The surface covered by this nanobody, on a DUF695 domain-containing protein from Streptococcus, is built from short stretches of strand and the loops around them. It mixes acidic side chains and a few lysines with exposed aromatic and aliphatic residues.

Target sequence: MTYEFCLEYGTYPLKNVLADLDEGNEAPDFIKGNTDLVEKLDRLNNHFHQLFLVIESQFFFVGHDKPELLALVKKEHSEIVTILEKDYPNETIKIERFYWE

Starting nanobody: QLQLVETGGGLVKPGGSLRLSCVVSGFRISGRGMAWVRQAPGKELEWVSSIIAVIGSTYYEDSVKGRFTISTDNAKNTLYLQMSSLKPEDTAVYYCARAVAGNHPSTYWGQGTQVTVSS

Folding the sequences together gives this model.
């Protein structure tokens, strides 16, 4: 099973690349026993979604207007990358760089 | 392997129509925000349209609103851009892209397909 760690609006940051919409909004089963990691993913997801303005016909990234929140999201992303590489080396996880700059 | 392949471009007269297709492999488009972006010769990359399936919303740049329609066929894992009432200023290479906001480019794009609107 192939997973991806990637920050995208409207989806959970760690997701099965082959899952359709209705499966991609919560932590994957293989990490649910790691409550510390799940909590970090949930916080990252919540903070990340605050970097967007979604009003009627507008969909904008506003992270540059919120530099402290953007810096926090980048830090949380990096911490989770370290955890995934250290603690889940046998899982097939594609880790995407932080590109919301 | 992750791949986005655009087709459907061509030469068309002003007022004409084209449908662009983007076939995706390596991930499911139903779980992602997908977009079309374009680049005219010598110009900056311009966002055209986005579809965010999880919130059921489509978004359009003002100059194409009412003329272009973004859509998906999830069974074929394919993104479309239906273009009508084409104008010479729509001439560009059109790229399929993932994870785009209206003011933020993606790192995942296809090779592009050329659309030329000319008499």
């Amino acid at each position: 099973m192939t997973y991806e760690f990637c920050l995208e609006y409207g989806t959970y940051p760690l997701k099965n690349v082959l899952a359709d919409l209705d499966e991609g909004n919560e932590a994957p089963d293989f990490i649910k026993g790691n409550t510390d990691l799940v909590e970090k993913l949930d916080r990252l997801n919540n903070h990340f979604h605050q970097l967007f303005l979604v009003i009627e016909s507008q969909f904008f990234f506003v992270g540059h207007d919120k530099p402290e929140l953007l810096a926090l999201v980048k830090k949380e992303h990096s911490e989770i990358v370290t955890i995934l590489e250290k603690d889940y080396p046998n899982e097939t996880i594609k880790i995407e760089r932080f590109y919301w700059e | 392997q992750l791949q986005l392949v655009e087709t459907g471009g061509g030469l068309v007269k002003p007022g004409g129509s084209l449908r662009l297709s983007c076939v995706v492999s390596g991930f499911r488009i139903s779980g992602r925000g997908m977009a079309w972006v374009r680049q005219a010769p010598g110009k900056e990359l311009e966002w055209v349209s986005s579809i965010i399936a999880v919130i059921g919303s489509t978004y359009y740049e003002d100059s194409v609103k009412g003329r272009f329609t973004i859509s998906t066929d999830n069974a074929k894992n394919t993104l479309y851009l239906q273009m009508s009432s084409l104008k010479p200023e729509d001439t560009a290479v059109y790229y399929c892209a993932r994870a785009v906001a209206g003011n933020h480019p993606s790192t995942y794009w296809g090779q592009g397909t050329q659309v030329t609107v000319s008499s």

Residues are numbered sequentially along each chain, without an antibody numbering scheme. The structures and binding effects described here may be plausible, but all are computed and none is measured.

At the start, binder R32 and R98 form salt bridges with target E4 and E8. CDR1 follows the target loop from V17 to L21, CDR2 rests against target F59, and CDR3 reaches an aromatic patch that includes target F52, F61, Y99 and W100. Each design is made from the best so far, the incumbent, and compared with it.

The first change, I52W in CDR2, is expected to hurt. The isoleucine lies against target F59, whereas the tryptophan variant cannot be placed on the target with confidence. The indole is probably too bulky for that spot, and the starting design remains the incumbent.

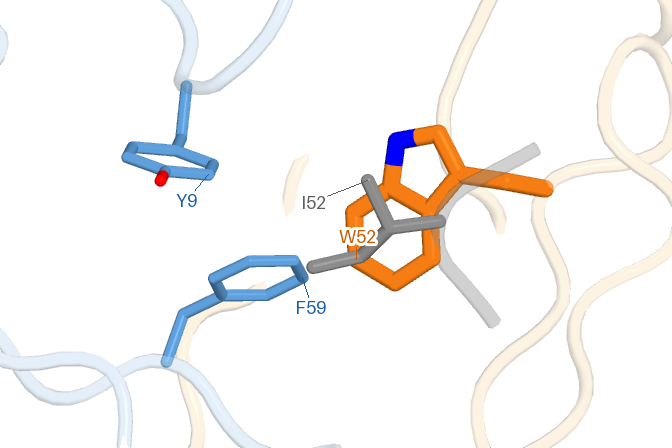
I52W beside target Y9 and F59, with the old side chain in gray, the new one in orange and target residues in blue. The close-ups each come from a single predicted structure, whose polar contacts are dashed; the description keeps to bonds found in a majority of the models.

With R32N in CDR1, predicted affinity decreases sharply. The arginine pairs with target E4 and E8, and without it no reliable binding mode emerges. Asparagine is short and neutral, so it presumably offers these carboxylates neither the reach nor the charge they need.

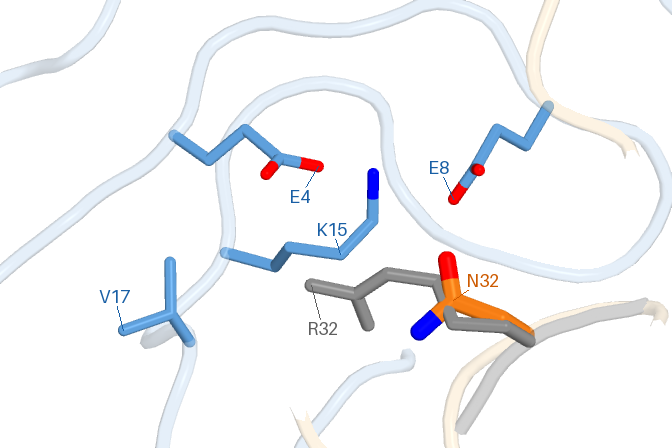
R32N superimposed on the incumbent's pose, near target E4, E8, K15 and V17.

R28L/V54S/T107D is predicted to be beneficial and becomes the incumbent. Binder position 28 gives up a salt bridge to target D20 and a backbone hydrogen bond to V17, but the leucine still lies along target L18, A19 and D20. The other changes turn glancing contacts into polar ones: binder S54 hydrogen-bonds to the backbone of target G10, and binder D107 pairs with target R97. Nearby, binder S30 loses its bond to target D20, while binder R32 gains bonds to the backbone of target N16, V17 and A19. The gains appear to outweigh the losses, though no single change can take the credit.

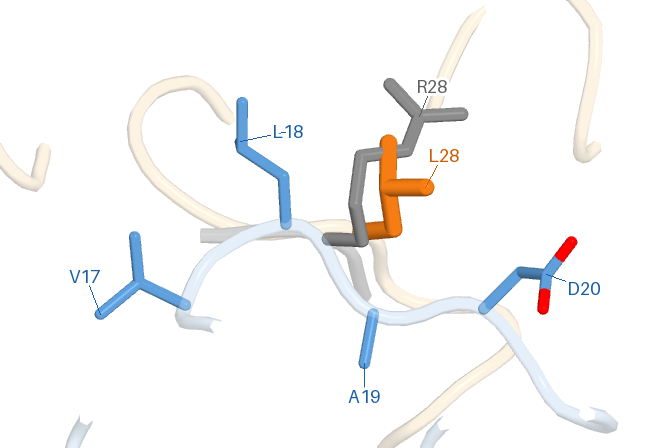
R28L along target V17, L18, A19 and D20.

S30G/N103R/S106T is expected to hurt badly. In the incumbent, binder N103 sits against target F60 and F61 and bonds to the F61 backbone, while both serines are peripheral. The variant yields no trustworthy complex. A long, charged arginine may fit poorly there, or glycine may loosen CDR1, but these effects cannot be separated.

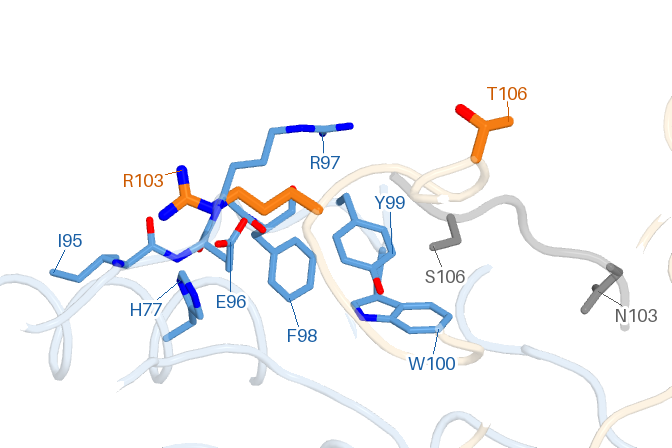
N103R and S106T superimposed on the incumbent's pose, with target H77 and the stretch from I95 to W100.

Predicted affinity decreases with Y59W/V100L/A101L. Binder W59 stays against target S57, Q58 and F59, adding a bond to the S57 backbone but leaving target V54. Binder L100 reaches target E8, Y99 and W100, where valine only grazed F59. Binder L101 keeps target F52 and gains W100, but loses the alanine's contacts with target F59, F60 and F61. Other contacts shift in both directions, so the larger side chains may together reseat the binder unfavorably. None is carried forward from this design.

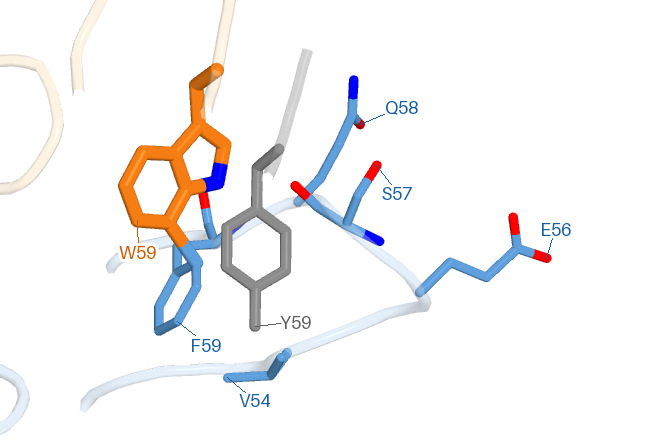
Y59W beside target V54, S57, Q58 and F59.

N103S on its own is expected to help, and it is kept. The asparagine's contacts with target F60 and F61 disappear, and the serine makes no lasting contact in their place. Elsewhere in CDR3, however, binder V100 gains a main-chain hydrogen bond with target Y9 and settles against target Y99 and W100. The smaller residue probably lets the loop sit better, at the cost of some contacts in and near CDR2.

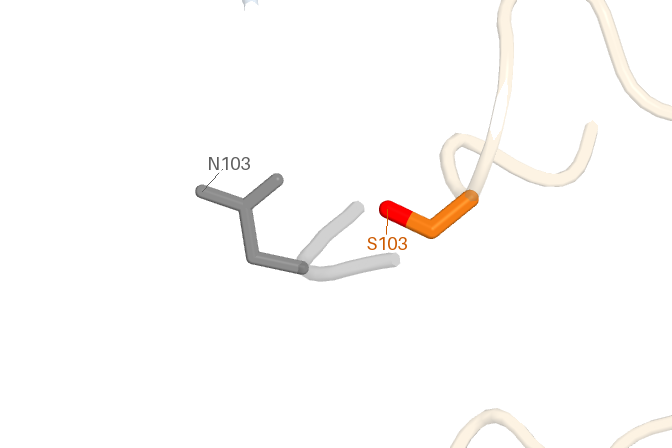
N103S with the previous binder superimposed on the new pose and no target residue near enough to draw.

S30E is predicted to be strongly deleterious. The serine only brushes target D20 and L21, yet with glutamate the binder has no dependable placement. Repulsion from target D20 is a likely cause: even a peripheral position has to suit the charge next to it.

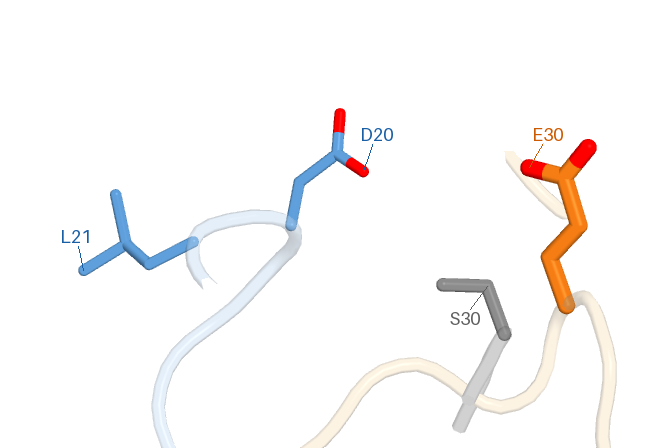
S30E next to target D20 and L21.

For R32K/G102L/Y108K, predicted affinity decreases steeply, and the modelled complex is uncertain. Binder R32 pairs with target E4 and bonds to the backbone of target N16, V17 and A19, a network that lysine could hardly reproduce without a guanidinium group. Binder Y108 hydrogen-bonds to target K94 and E96, so a lysine there could meet a like charge. Leucine also adds bulk where binder G102 skims target F59. Any of these could contribute.

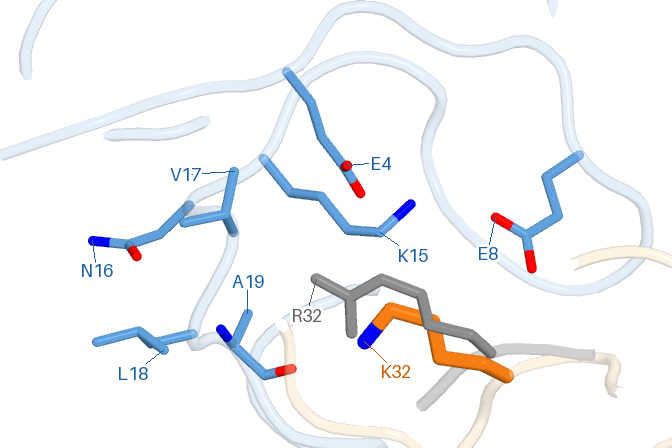
R32K superimposed on the incumbent's pose, among target E4, E8 and K15 to A19.

I52V/A53L/Y108W is expected to hurt considerably. It shortens the binder side chain resting on target F59, enlarges one at the edge of target L21, and removes the tyrosine hydroxyl available to target K94 and E96. With no convincing structure for the variant, the contacts cannot say which matters most.

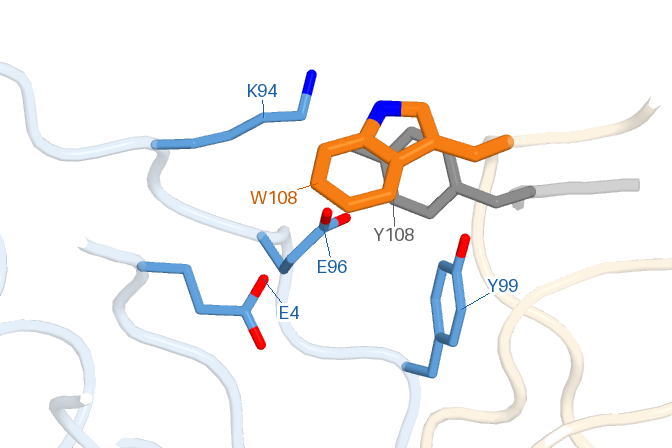
Y108W near target E4, K94, E96 and Y99.

L28M/V100Y/Y108W brings a large decrease in predicted affinity. Binder M28 keeps target L18 and gains a backbone bond to V17, but leaves D20. Binder W108 exchanges the tyrosine's hydrogen bonds for packing against target C6, E96 and Y99. Binder Y100 holds none of the valine's contacts with target Y9, Y99 and W100, and binder S106 and D107 lose interactions with target Y99. This suggests that CDR3 is partly unseated.

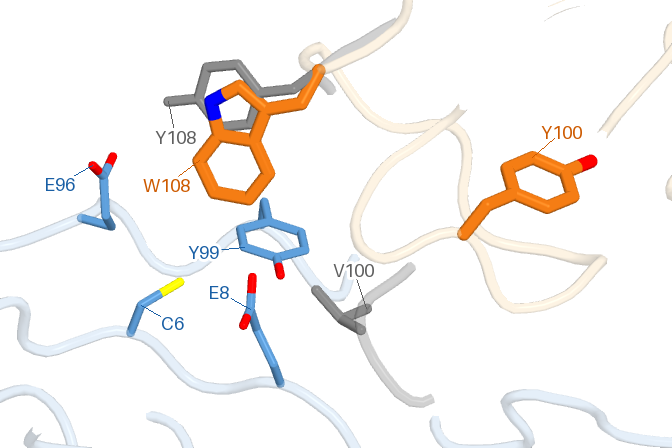
V100Y and Y108W near target C6, E8, E96 and Y99, with the previous binder superimposed on the new pose.

The single change L28Q is predicted to be highly deleterious. Leucine leans on target L18 and D20, and the glutamine variant finds no well-defined position. Loss of nonpolar contact with target L18 is a reasonable explanation, since arginine and methionine, with their longer nonpolar stretches, both make that contact too.

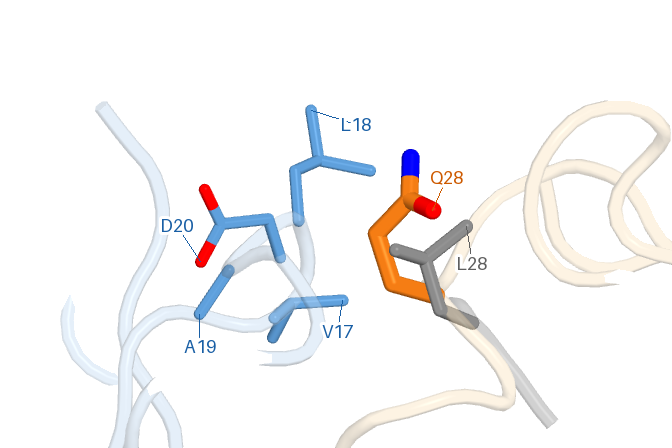
L28Q beside target V17, L18, A19 and D20.

F27Y/R32Y/G102Y is expected to hurt a great deal. The binder adopts a different pose, with Y32 against target D42, R43 and N46, away from the arginine's site at target E4. Binder Y27 and Y102 make no persistent contact, where their predecessors made only light ones. Losing the arginine's network may release the original pose.

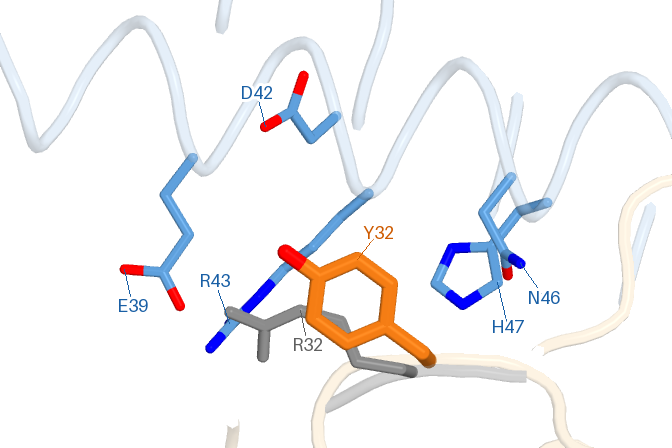
R32Y near target D42, R43 and N46, with the previous binder superimposed on the new pose.

With R32Y/V100L/G102S, predicted affinity again decreases greatly. The pose changes here too, bringing binder Y32 to target D42, R43 and N46. Binder L100 merely grazes target N46, with the valine's contacts gone, and binder S102 skims target Y9 and H49. The shared R32Y is the natural suspect, although neither design isolates it.

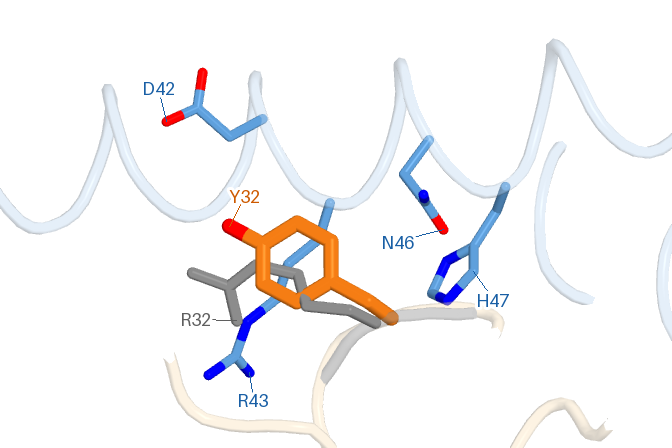
R32Y with target D42, R43, N46 and H47, the previous binder overlaid on the new pose.

V100Y alone is predicted to be severely deleterious. The main-chain bond to target Y9 and the packing against target Y99 and W100 are lost, as is the bond from the backbone of binder D107 to target Y99. Contacts gained by CDR1 and CDR2 do not compensate. Tyrosine seems too large for the valine's niche, which could also account for the earlier triple change containing it.

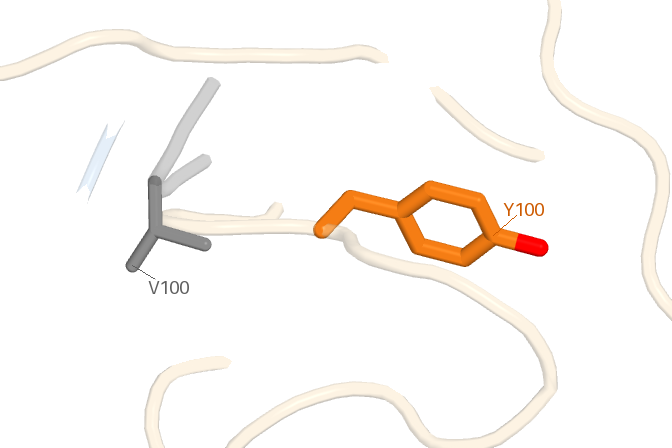
V100Y with the previous binder overlaid on the new pose and no target residue within drawing distance.

G26Y/S30V/R32Y is expected to hurt markedly. Binder position 26 stays marginal, and V30 now rests on target L21. Binder Y32 remains at the original site, hydrogen-bonding to target E4 and lying against E8 and K15, but it lacks the arginine's salt bridge and bonds to the target backbone. Binder V100 also loses its bond to target Y9. Filling the arginine's space is apparently not enough without its chemistry.

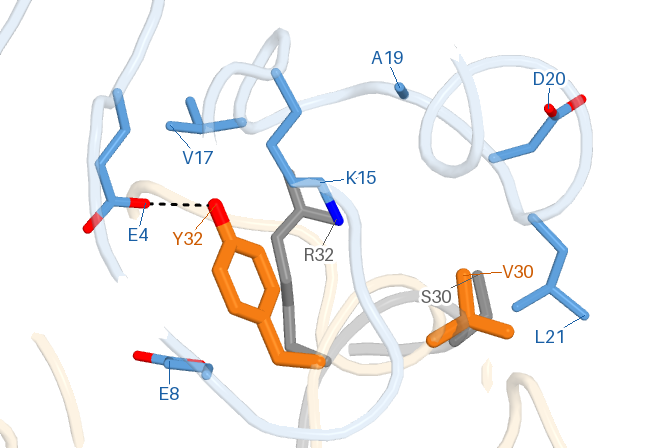
R32Y and S30V among target E4, E8, K15, D20 and L21.

Predicted affinity decreases heavily with L28F/V100I/A101E, and no credible complex results. Binder A101 is tucked against target F52, F59 and W100, where burying a carboxylate should be costly. The larger residues at binder positions 28 and 100 may also disturb the fit at target L18 and around target Y99, respectively.

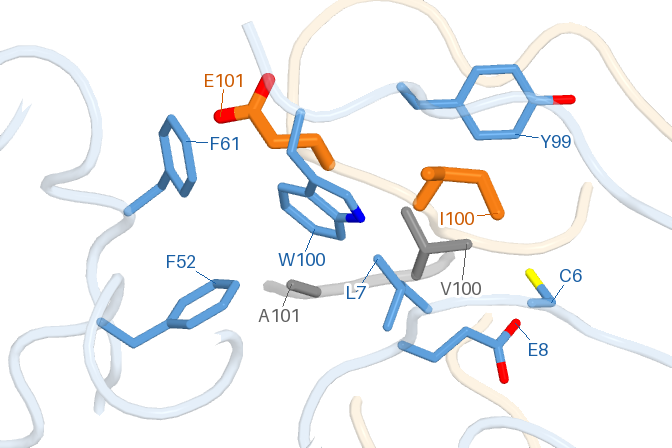
V100I and A101E near target C6, E8, F52, F61, Y99 and W100.

V100L/S106W/D107Q increases predicted affinity and becomes the incumbent. Binder L100 retains the main-chain bond to target Y9 and the contacts with target Y99 and W100, and extends to target C6 and E8. Binder Q107 trades the aspartate's interactions with target R97 and Y99 for a hydrogen bond to target E96, which binder Y108 releases. Binder W106 has no stable contact, whereas the serine touched target Y99, but binder P105 now lies against target Y99 and W100. Fuller packing by leucine is an attractive explanation. Still, V100L also appears in two rejected designs, so the gain belongs to the combination.

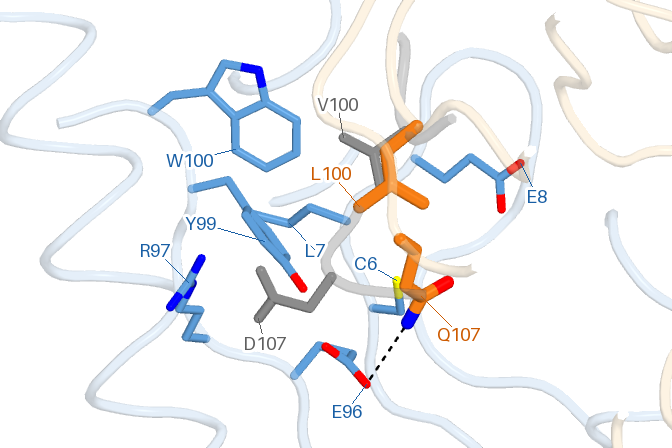
V100L and D107Q with target C6, E8, E96, R97, Y99 and W100.

This design is the best of the series, with predicted binding far better than that of the start. It carries R28L/V54S/V100L/N103S/S106W/T107Q, and its modelled interface is confident.

Final nanobody: QLQLVETGGGLVKPGGSLRLSCVVSGFLISGRGMAWVRQAPGKELEWVSSIIASIGSTYYEDSVKGRFTISTDNAKNTLYLQMSSLKPEDTAVYYCARALAGSHPWQYWGQGTQVTVSS

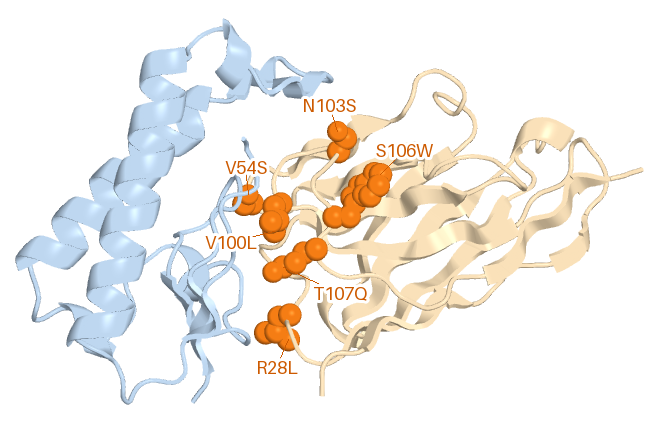
The whole final complex, with the target in pale blue, the binder in pale orange and side chains that differ from the start as orange spheres.

The predictions favor a binder that meets target E4 and E8 with arginines at positions 32 and 98. The evidence is strongest for R32, which also bonds to the target's backbone; R98 is never varied. In CDR3 they favor a medium aliphatic residue at 100, seated against target Y99 and W100 with its backbone bonded to target Y9. Alanine at 101 suits the neighboring aromatic patch, and serine is preferred to asparagine at 103. Around this center, they favor leucine at binder position 28 against target L18, and isoleucine at 52 with tyrosine at 59 against target F59. Hydrogen-bonding side chains at binder positions 54, 107 and 108 suit target G10, E96 and K94, respectively, although none is tested alone.

The clearest things to avoid in the binder are loss of R32, a tyrosine at 100, a tryptophan at 52, a glutamine at 28 and a glutamate at 30 beside target D20. Bulk or charge at 101 and replacement of Y108 also look unfavorable, though that evidence comes only from combined changes.